The target is an ASCH domain-containing protein from an unclassified Sphingobium, and its sequence here may cover just one domain. The binding site is a highly charged surface made of loops, helices and strands, and the binder is an antibody Fv. Every structure here is predicted, and every verdict on binding comes from computation on those structures, with nothing measured.

Target sequence: MLQTPTEFPHVGSYAVFRNTKVRIQRINPNGTRLVTGITDRRKQVTATVALDQLTAYAAPEDAIELWSSARIASVHSDAFTTRDDAWADFFAWHRNVYQREPAIDKAVFARRLSDSGFRMERRRPLYAKGIRNGFGFALLDAAEMAA

Starting Fv: VH: EVQLQQSGAELVKPGASVKLSCTASGFNITKDSIHWVKQRPEQGLEWIGRINPFDGETKYDPKFQGKATITADTSSNTAYLQLSSLTSEDTAVYYCARKQKNFYWGQGTTLTVSS VL: DIVLTQSQKFMSTSVGDRVSVTCKASQNIDYDVAWYQQKPGQSPKALIYSADNRASGVPDRFTGSGSGTDFTLTISNVQSEDLAEYFCQQDLSFPYTFGGGTKLEIK

In silico complex, binder last:
Amino acid sequence: MLQTPTEFPHVGSYAVFRNTKVRIQRINPNGTRLVTGITDRRKQVTATVALDQLTAYAAPEDAIELWSSARIASVHSDAFTTRDDAWADFFAWHRNVYQREPAIDKAVFARRLSDSGFRMERRRPLYAKGIRNGFGFALLDAAEMAA
Amino acid sequence: EVQLQQSGAELVKPGASVKLSCTASGFNITKDSIHWVKQRPEQGLEWIGRINPFDGETKYDPKFQGKATITADTSSNTAYLQLSSLTSEDTAVYYCARKQKNFYWGQGTTLTVSS
Amino acid sequence: DIVLTQSQKFMSTSVGDRVSVTCKASQNIDYDVAWYQQKPGQSPKALIYSADNRASGVPDRFTGSGSGTDFTLTISNVQSEDLAEYFCQQDLSFPYTFGGGTKLEIK
């Protein structure tokens, strides 16, 4: 069966449940999600919730985390995504998910990716006219965003 | 068709304040940032700042903090630039712009500050 | 702030010629340069984004090139309607900044 590789929100990603940031731990066969998080009052949340009880995680500081979980391919590879292509994907994704542009600029975006462990590299991709700054990951293609 | 329509020319006295408007058609400004740029013949183009109309978040070039205040009214699909304590240095053409890959500019508003 | 310098304030050329407008950044800005055309009495119009991509509807005689600190807008087969001022702009980081402009005259 041809299947999209991500059912949103997918395992390992973040969402909001009753105003609490939660991480998706498991997707059950009936479509419910086991989620965990910590409330504003520092109480542990563990719950099995329906998809319609979840909304997108929309904090600016965490948008890059959500984007990386949703859009970066999990396969280890020699792939390379230019900083420009990564930003363009984040910008489009952010507008789609949050209905507004990111508050940050390209420089801040690149720095935050580097701080989260995605090493900035310099390579010459085949389609480019010269050396590009970028990251050693692949992005999921546009068909995987249509769901 | 995407358009930014700006308010008409202004002639104001030094020390006054002015509020320029920029109304979008063909898109909803809530999703996009609206930028303001100042143009003078000898000093060229200077980015003033921008607003995200969804939550009112702004960024300014430090040179314009205290001079410029950018606001938006999503119900009228309009962004505003307020300039305070006007001097002759504020005489310029002011553009609003939508940022995608490039800036897409309104027609500009001429502000003249003269005693 | 990132300073963009367009060292030639004025350039003069003839229809059919090839002309290059340069822009130098005060620091490495990768490929984060745009170019704008402003004809007399008009607002700026987009030409190039990300150093070498033409904006929609821009004739292929306009090409952008460069990376890092040195960028060029090349106009081949110059036409009389190319009489304008040309500005580079960086969109890597706030505050966004513009070059001082290059006025192109057509003889």
């Amino acid at each position: 069966m041809l299947q999209t590789p991500t059912e949103f929100p997918h395992v390992g990603s973040y969402a909001v449940f009753r105003n609490t940031k939660v991480r998706i731990q498991r997707i059950n066969p009936n479509g419910t999600r086991l989620v965990t998080g910590i409330t504003d009052r520092r109480k542990q949340v563990t719950a099995t919730v329906a998809l319609d009880q979840l909304t997108a995680y929309a904090a600016p500081e965490d948008a890059i985390e959500l984007w990386s979980s949703a859009r970066i391919a999990s396969v280890h590879s020699d792939a390379f995504t230019t900083r420009d292509d990564a930003w363009a994907d984040f910008f489009a994704w952010h507008r789609n998910v949050y209905q507004r542009e990111p508050a940050i600029d390209k420089a801040v975006f690149a720095r935050r990716l580097s701080d989260s462990g995605f090493r900035m590299e310099r390579r010459r991709p085949l389609y480019a006219k010269g050396i590009r700054n970028g990251f050693g990951f692949a992005l999921l293609d546009a068909a995987e965003m249509a769901a | 068709e995407v358009q930014l329509q700006q308010s008409g020319a202004e002639l104001v006295k030094p020390g006054a304040s002015v509020k320029l408007s920029c109304t979008a058609s063909g898109f909803n400004i809530t999703k996009d940032s609206i930028h303001w740029v100042k143009q003078r013949p000898e000093q060229g183009l200077e980015w003033i700042g921008r607003i995200n109309p969804f939550d009112g978040e702004t960024k300014y070039d430090p040179k314009f903090q205290g001079k410029a205040t950018i606001t938006a009214d999503t119900s009228s699909n309009t962004a505003y630039l307020q300039l305070s304590s006007l001097t002759s240095e504020d005489t310029a053409v002011y553009y609003c712009a939508r940022k995608q890959k490039n800036f897409y500019w309104g027609q500009g508003t001429t502000l003249t500050v003269s005693s | 702030d990132i300073v963009l310098t367009q060292s030639q304030k004025f350039m003069s050329t003839s229809v059919g010629d090839r002309v290059s407008v340069t822009c130098k950044a005060s620091q490495n800005i990768d490929y984060d340069v745009a170019w704008y055309q402003q004809k007399p009495g008009q607002s700026p119009k987009a030409l190039i984004y990300s150093a070498d991509n033409r904006a929609s509807g821009v004739p292929d005689r306009f090409t952008g090139s460069g990376s890092g600190t040195d960028f060029t807008l090349t106009i081949s087969n110059v036409q009389s309607e190319d009489l304008a001022e040309y500005f580079c702009q960086q969109d890597l980081s706030f505050p966004y900044t513009f070059g001082g402009g290059t006025k192109l005259e057509i003889k």

Numbering runs sequentially along each chain. The prefixes H: and L: mark the binder's heavy and light chains, and unprefixed residues belong to the target. At the outset, the heavy chain meets R95 and the loop from Q99 to A103. The light chain meets R83, D84, the stretch from D105 to A107, and I131 to N133. Each candidate is compared with the baseline, the best design so far.

What does H:D55E + L:S93K do to the starting design? H:D55, in CDR-H2, only grazes R100, and L:S93, in CDR-L3, lies lightly against D105 and A107.

The pair is predicted to be neutral, and the baseline stays. The longer H:E55 reaches R100 to pack and form a salt bridge, while L:K93 packs on A107. These contacts may be too exposed to water to add much.

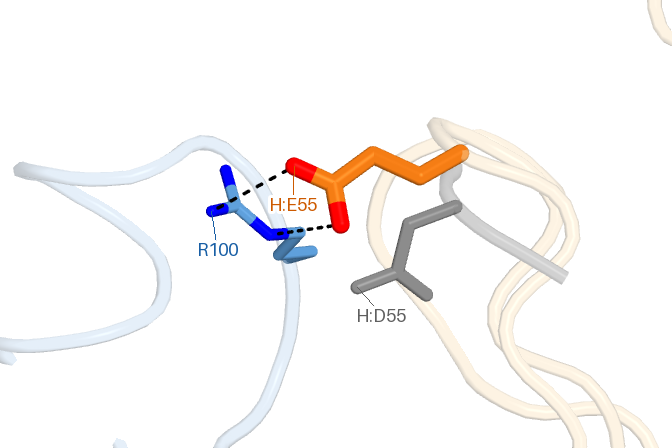
H:D55E beside R100, with the old side chain in gray, the new one in orange and the target in blue. Here and below, any dashes link polar atoms that lie close in one sampled model; the description keeps to bonds found in a majority of the models.

How does L:Y31D + L:S93H fare? L:Y31, in CDR-L1, packs on R132 and hydrogen-bonds to it and to the I131 backbone, whereas L:S93 makes little contact.

Predicted binding is far weaker, so neither substitution is kept. The candidate has no reliable pose to inspect. Aspartate might seem to suit R132, but it would add negative charge near D84 in an already acidic CDR. The histidine could also contribute.

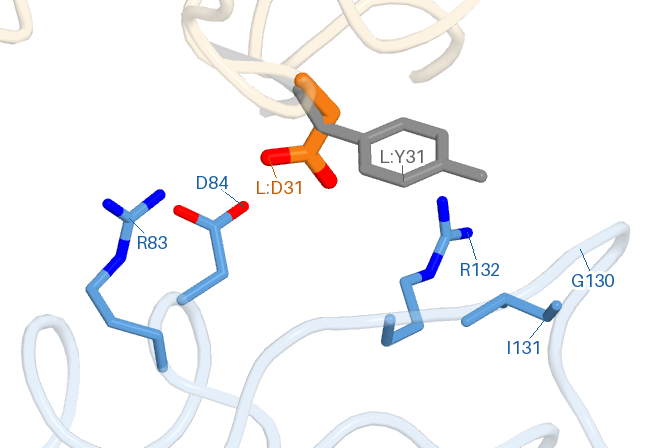
L:Y31D overlaid on the baseline pose, with R83, D84, I131 and R132.

What follows from H:S33L + L:D91E? H:S33, in CDR-H1, hydrogen-bonds to E101 through both backbone and side chain. L:D91, in CDR-L3, forms a salt bridge with K106.

Together they are predicted to boost binding, and this candidate becomes the baseline. H:L33 keeps the backbone bond and packs on E101 and A103, while L:E91 retains only a faint contact with K106. Elsewhere, L:Y31 gains a bond to the K129 backbone and H:K31 stops packing on Q99. Leucine's nonpolar cover of the target loop plausibly outweighs the lost polar contacts, though neither substitution is tested alone.

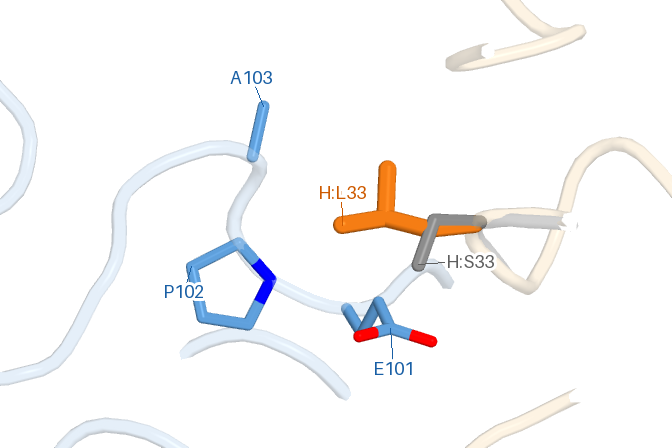
H:S33L with E101, P102 and A103, the earlier binder overlaid on this candidate's pose.

What is the effect of H:E57L + L:L92V? H:E57, in CDR-H2, just brushes A103. L:L92, in CDR-L3, packs on K106 and A107 and makes backbone-to-backbone hydrogen bonds with both.

This combination is predicted to be strongly deleterious and is dropped. Its position on the target is uncertain. Valine is shorter and branches next to the backbone, so it may disturb both the packing and the backbone pairing, but losing the charge at H:57 could matter too.

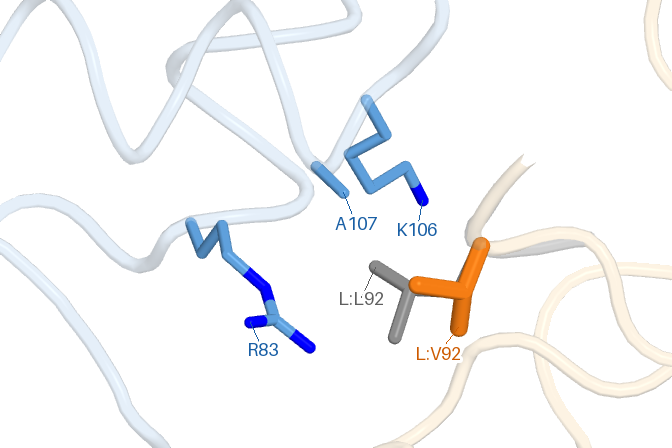
L:L92V overlaid on the baseline pose, with R83, K106 and A107.

How does H:L33P + H:D55E compare? H:L33 bonds to E101 through its backbone and packs on E101 and A103, while H:D55 now has no persistent contact.

Predicted affinity is much lower, and the baseline stands. No trustworthy pose emerges. Proline lacks an amide hydrogen and restricts the backbone, which could break the bond to E101. It is the likelier cause, since H:D55E appeared earlier in a neutral pair.

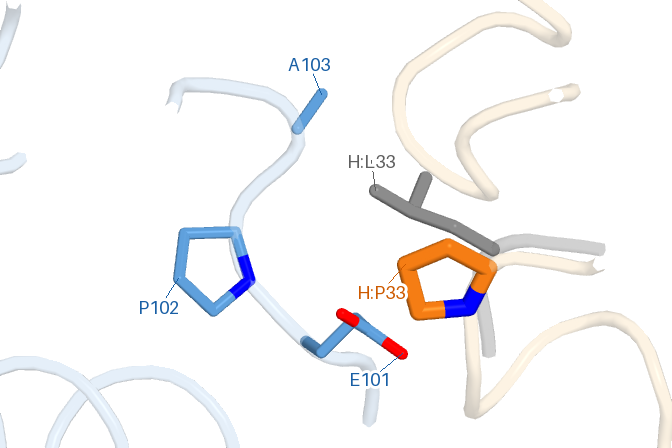
H:L33P overlaid on the baseline pose, with E101, P102 and A103.

What about H:L33I + H:K99R? H:L33 rests on E101 and A103, and H:K99, in CDR-H3, has only marginal contact with F91 and E101.

The substitutions are predicted to diminish binding sharply and are not carried forward. The model cannot place this candidate with confidence. Both changes preserve chemical class, so shape may be the issue: isoleucine branches earlier than leucine, and arginine ends in a broader group than lysine.

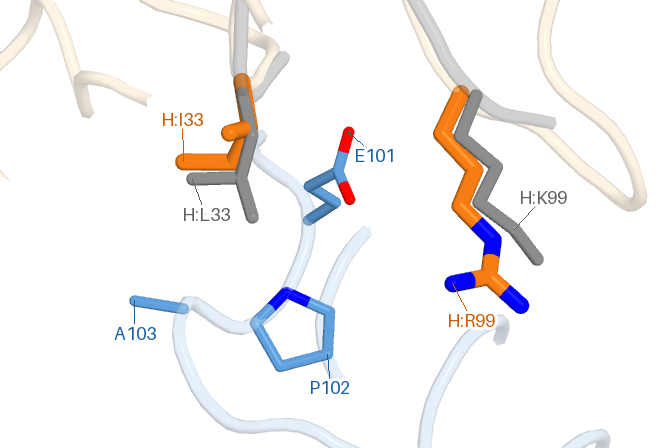
H:L33I + H:K99R overlaid on the baseline pose, with E101, P102 and A103.

What happens with H:K99N + L:D32F? H:K99 skirts F91 and E101. L:D32, in CDR-L1, forms salt bridges with R83 and K106 and packs on K106, though it lies near the like-charged D84.

Predicted binding is much weaker, leaving the baseline unchanged. Again the pose is unresolved. Phenylalanine would remove two salt bridges and put a bulky ring among charged groups, a plausible penalty that cannot be separated from the loss of the lysine.

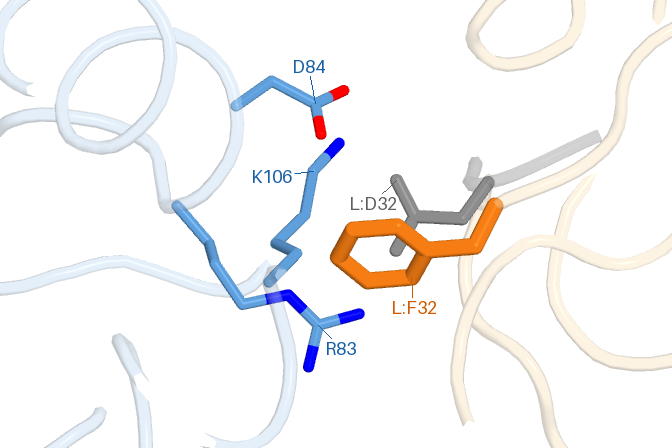
L:D32F overlaid on the baseline pose, with R83, D84 and K106.

What does H:E57Q + L:D32Y bring? H:E57 sits at the fringe near A103, and L:D32 bridges R83 and K106.

It is predicted to be highly deleterious and is set aside. No dependable pose is found. Tyrosine's hydroxyl can hydrogen-bond, but probably cannot replace a carboxylate between two positive side chains. This is also the second heavy loss involving H:E57, so that acid may matter more than its contacts suggest.

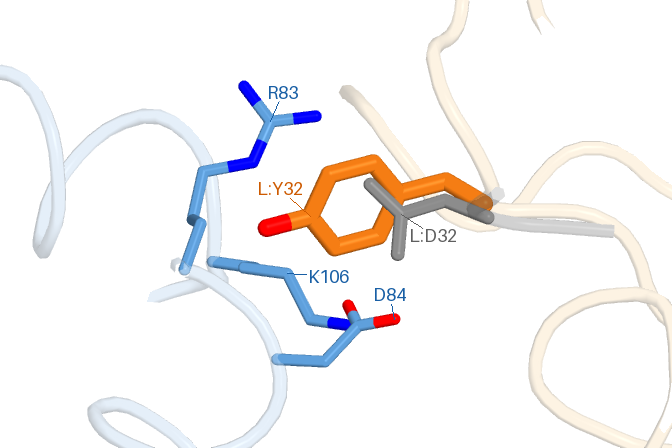
L:D32Y overlaid on the baseline pose, with R83, D84 and K106.

How does the design respond to H:K31I + L:Y31N? H:K31, in CDR-H1, makes a backbone-to-backbone bond with E101. L:Y31 packs on R132 and bonds to the backbones of K129 and I131.

Predicted affinity is higher, and both substitutions enter the baseline. H:I31 keeps the backbone bond. L:N31 gives up the bonds to K129 and I131, but hydrogen-bonds to D84 and packs on D84 and R132. Nearby, L:D30 gains packing on R132 and a bond to the N133 backbone, and L:L92 now packs on R83.

The smaller residue may let the light chain settle closer. Unlike the aspartate tried earlier, asparagine is uncharged and can donate a hydrogen bond to D84. Isoleucine's share of the gain is unknown.

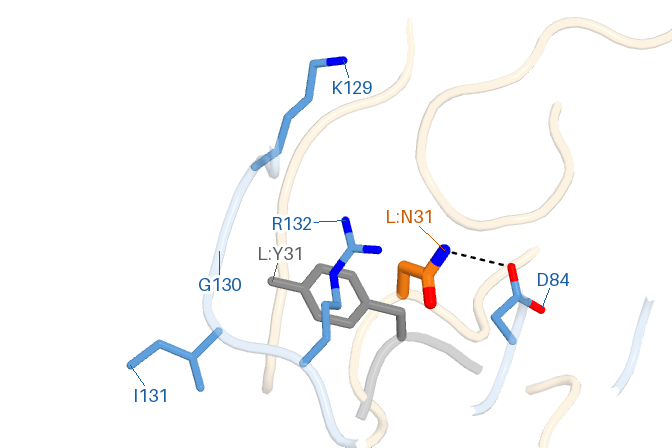
L:Y31N with D84, K129, I131 and R132.

What results from L:D30E + L:S93A? L:D30, in CDR-L1, forms a salt bridge with R83, packs on R132 and N133, and bonds to the side chain and backbone of N133. L:S93 grazes D105 and A107.

Predicted binding is markedly weaker, so the baseline is retained. L:E30 keeps the salt bridge and hydrogen bonds but loses the packing, and L:A93 remains peripheral. L:N31 also stops packing on D84 and R132, and L:S50 loses its bond to D84. The extra methylene probably displaces this closely fitted region.

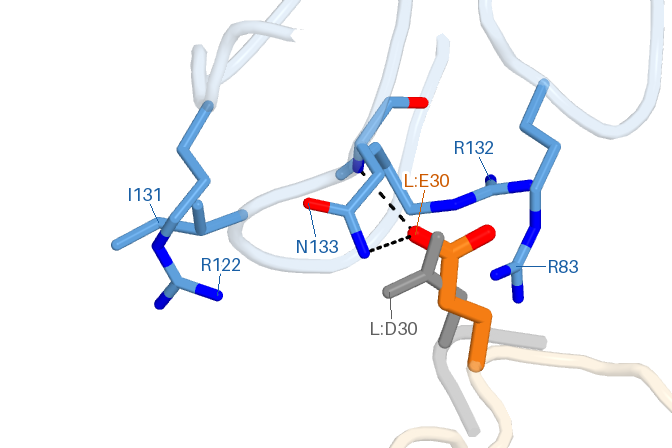
L:D30E with R83, R132 and N133.

Where does L:N28Q + L:D32G lead? L:N28, in CDR-L1, brushes R122 and N133, while L:D32 pairs with R83 and K106.

This candidate is predicted to diminish binding and is not adopted. L:Q28 makes only glancing contacts, and L:G32 loses both salt bridges. L:N31 and L:S50 lose their bonds to D84, L:N31 comes off R132, and L:D30 now lies near the like-charged D84. With glycine and both aromatics all appearing in losses, the missing carboxylate at L:32 is a reasonable common explanation.

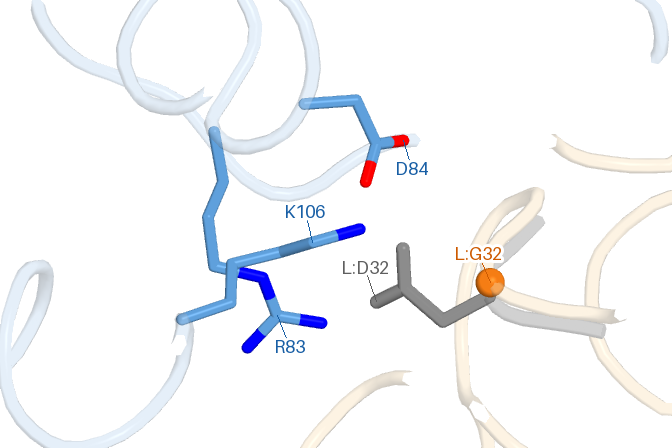
L:D32G with R83, D84 and K106.

What difference does H:F54Y + L:F94V make? H:F54, in CDR-H2, packs on R100. L:F94, in CDR-L3, packs on D105 and bonds to it through the backbone.

Predicted affinity is about the same, and the baseline holds. H:Y54 still packs on R100, while L:V94 keeps the backbone bond without the packing. The ring at L:94 therefore seems dispensable, unless the tyrosine offsets its loss.

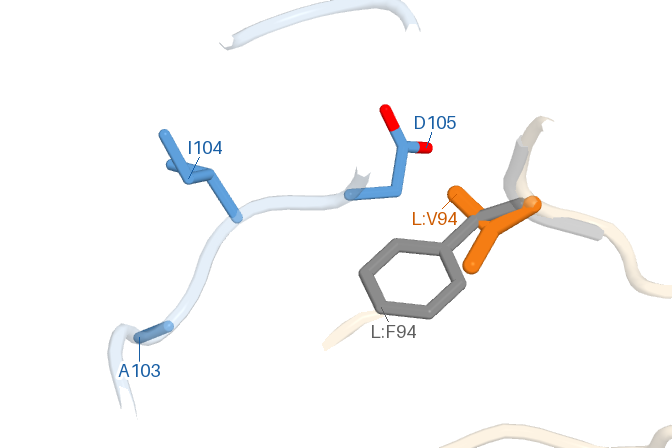
L:F94V with A103, I104 and D105.

How does H:D32S + L:S93A perform? H:D32, in CDR-H1, forms a salt bridge with R95 but sits near the like-charged E101. L:S93 lies lightly against D105 and A107.

The change is predicted to be neutral and is not kept. H:S32 only grazes E101, and L:A93 makes the same faint contacts as serine. Losing an attraction and a repulsion together may roughly cancel out. The tolerance of L:S93A here also points toward L:D30E as the cause of the earlier loss.

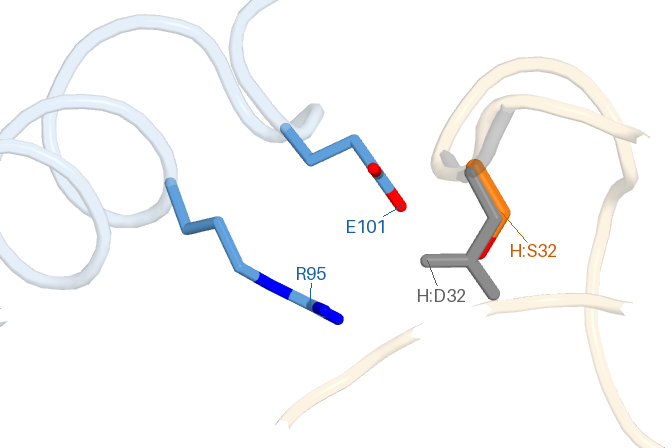
H:D32S with R95 and E101.

What comes of H:F54L + H:K99S? H:F54 packs on R100, and H:K99 makes scant contact with F91 and E101.

Predicted binding is far weaker, and the candidate is discarded. Yet H:L54 still packs on R100 and H:S99 gains a hydrogen bond to E101, so the contacts do not explain the result. A ring may suit arginine's flat, charged end better than leucine does. Alternatively, H:K99 may support the CDRs, since all three replacements for it accompany large losses.

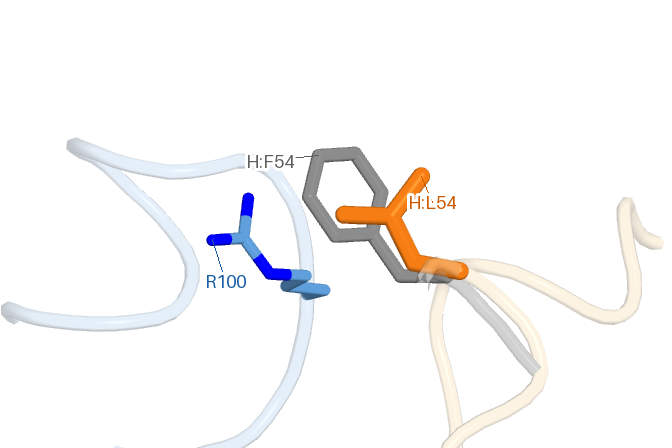
H:F54L beside R100.

The best design overall carries H:K31I + H:S33L + L:Y31N + L:D91E. Its predicted binding is far stronger than that of the starting Fv, and its interface is modelled with confidence.

Final Fv: VH: EVQLQQSGAELVKPGASVKLSCTASGFNITIDLIHWVKQRPEQGLEWIGRINPFDGETKYDPKFQGKATITADTSSNTAYLQLSSLTSEDTAVYYCARKQKNFYWGQGTTLTVSS VL: DIVLTQSQKFMSTSVGDRVSVTCKASQNIDNDVAWYQQKPGQSPKALIYSADNRASGVPDRFTGSGSGTDFTLTISNVQSEDLAEYFCQQELSFPYTFGGGTKLEIK

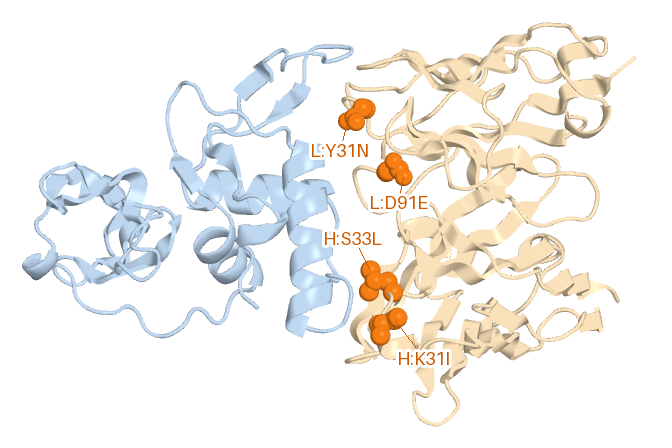
The whole final complex, with the target in pale blue, the binder in pale orange and the side chains that differ from the start as orange spheres.

Against this target, the predictions favor a closely fitted polar CDR-L1: aspartate at L:30 for R83 and N133, asparagine at L:31 for D84, and aspartate at L:32 for R83 and K106. They favor leucine at H:33 over E101 and A103, leucine at L:92 against K106 and A107, and an aromatic ring at H:54 on R100. Backbone hydrogen bonds from H:31, H:33, L:92 and L:94 persist in the best design, while the side chains at H:32, H:55, L:93 and L:94 appear to have some latitude.

Because every substitution comes in a pair, the warnings are inferences. The predictions discourage lengthening L:D30, putting an acid at L:31, removing the acid at L:32, and swapping either leucine for the proline or beta-branched residues tried there. H:E57 and H:K99 are also best left alone, despite how little of the target they touch.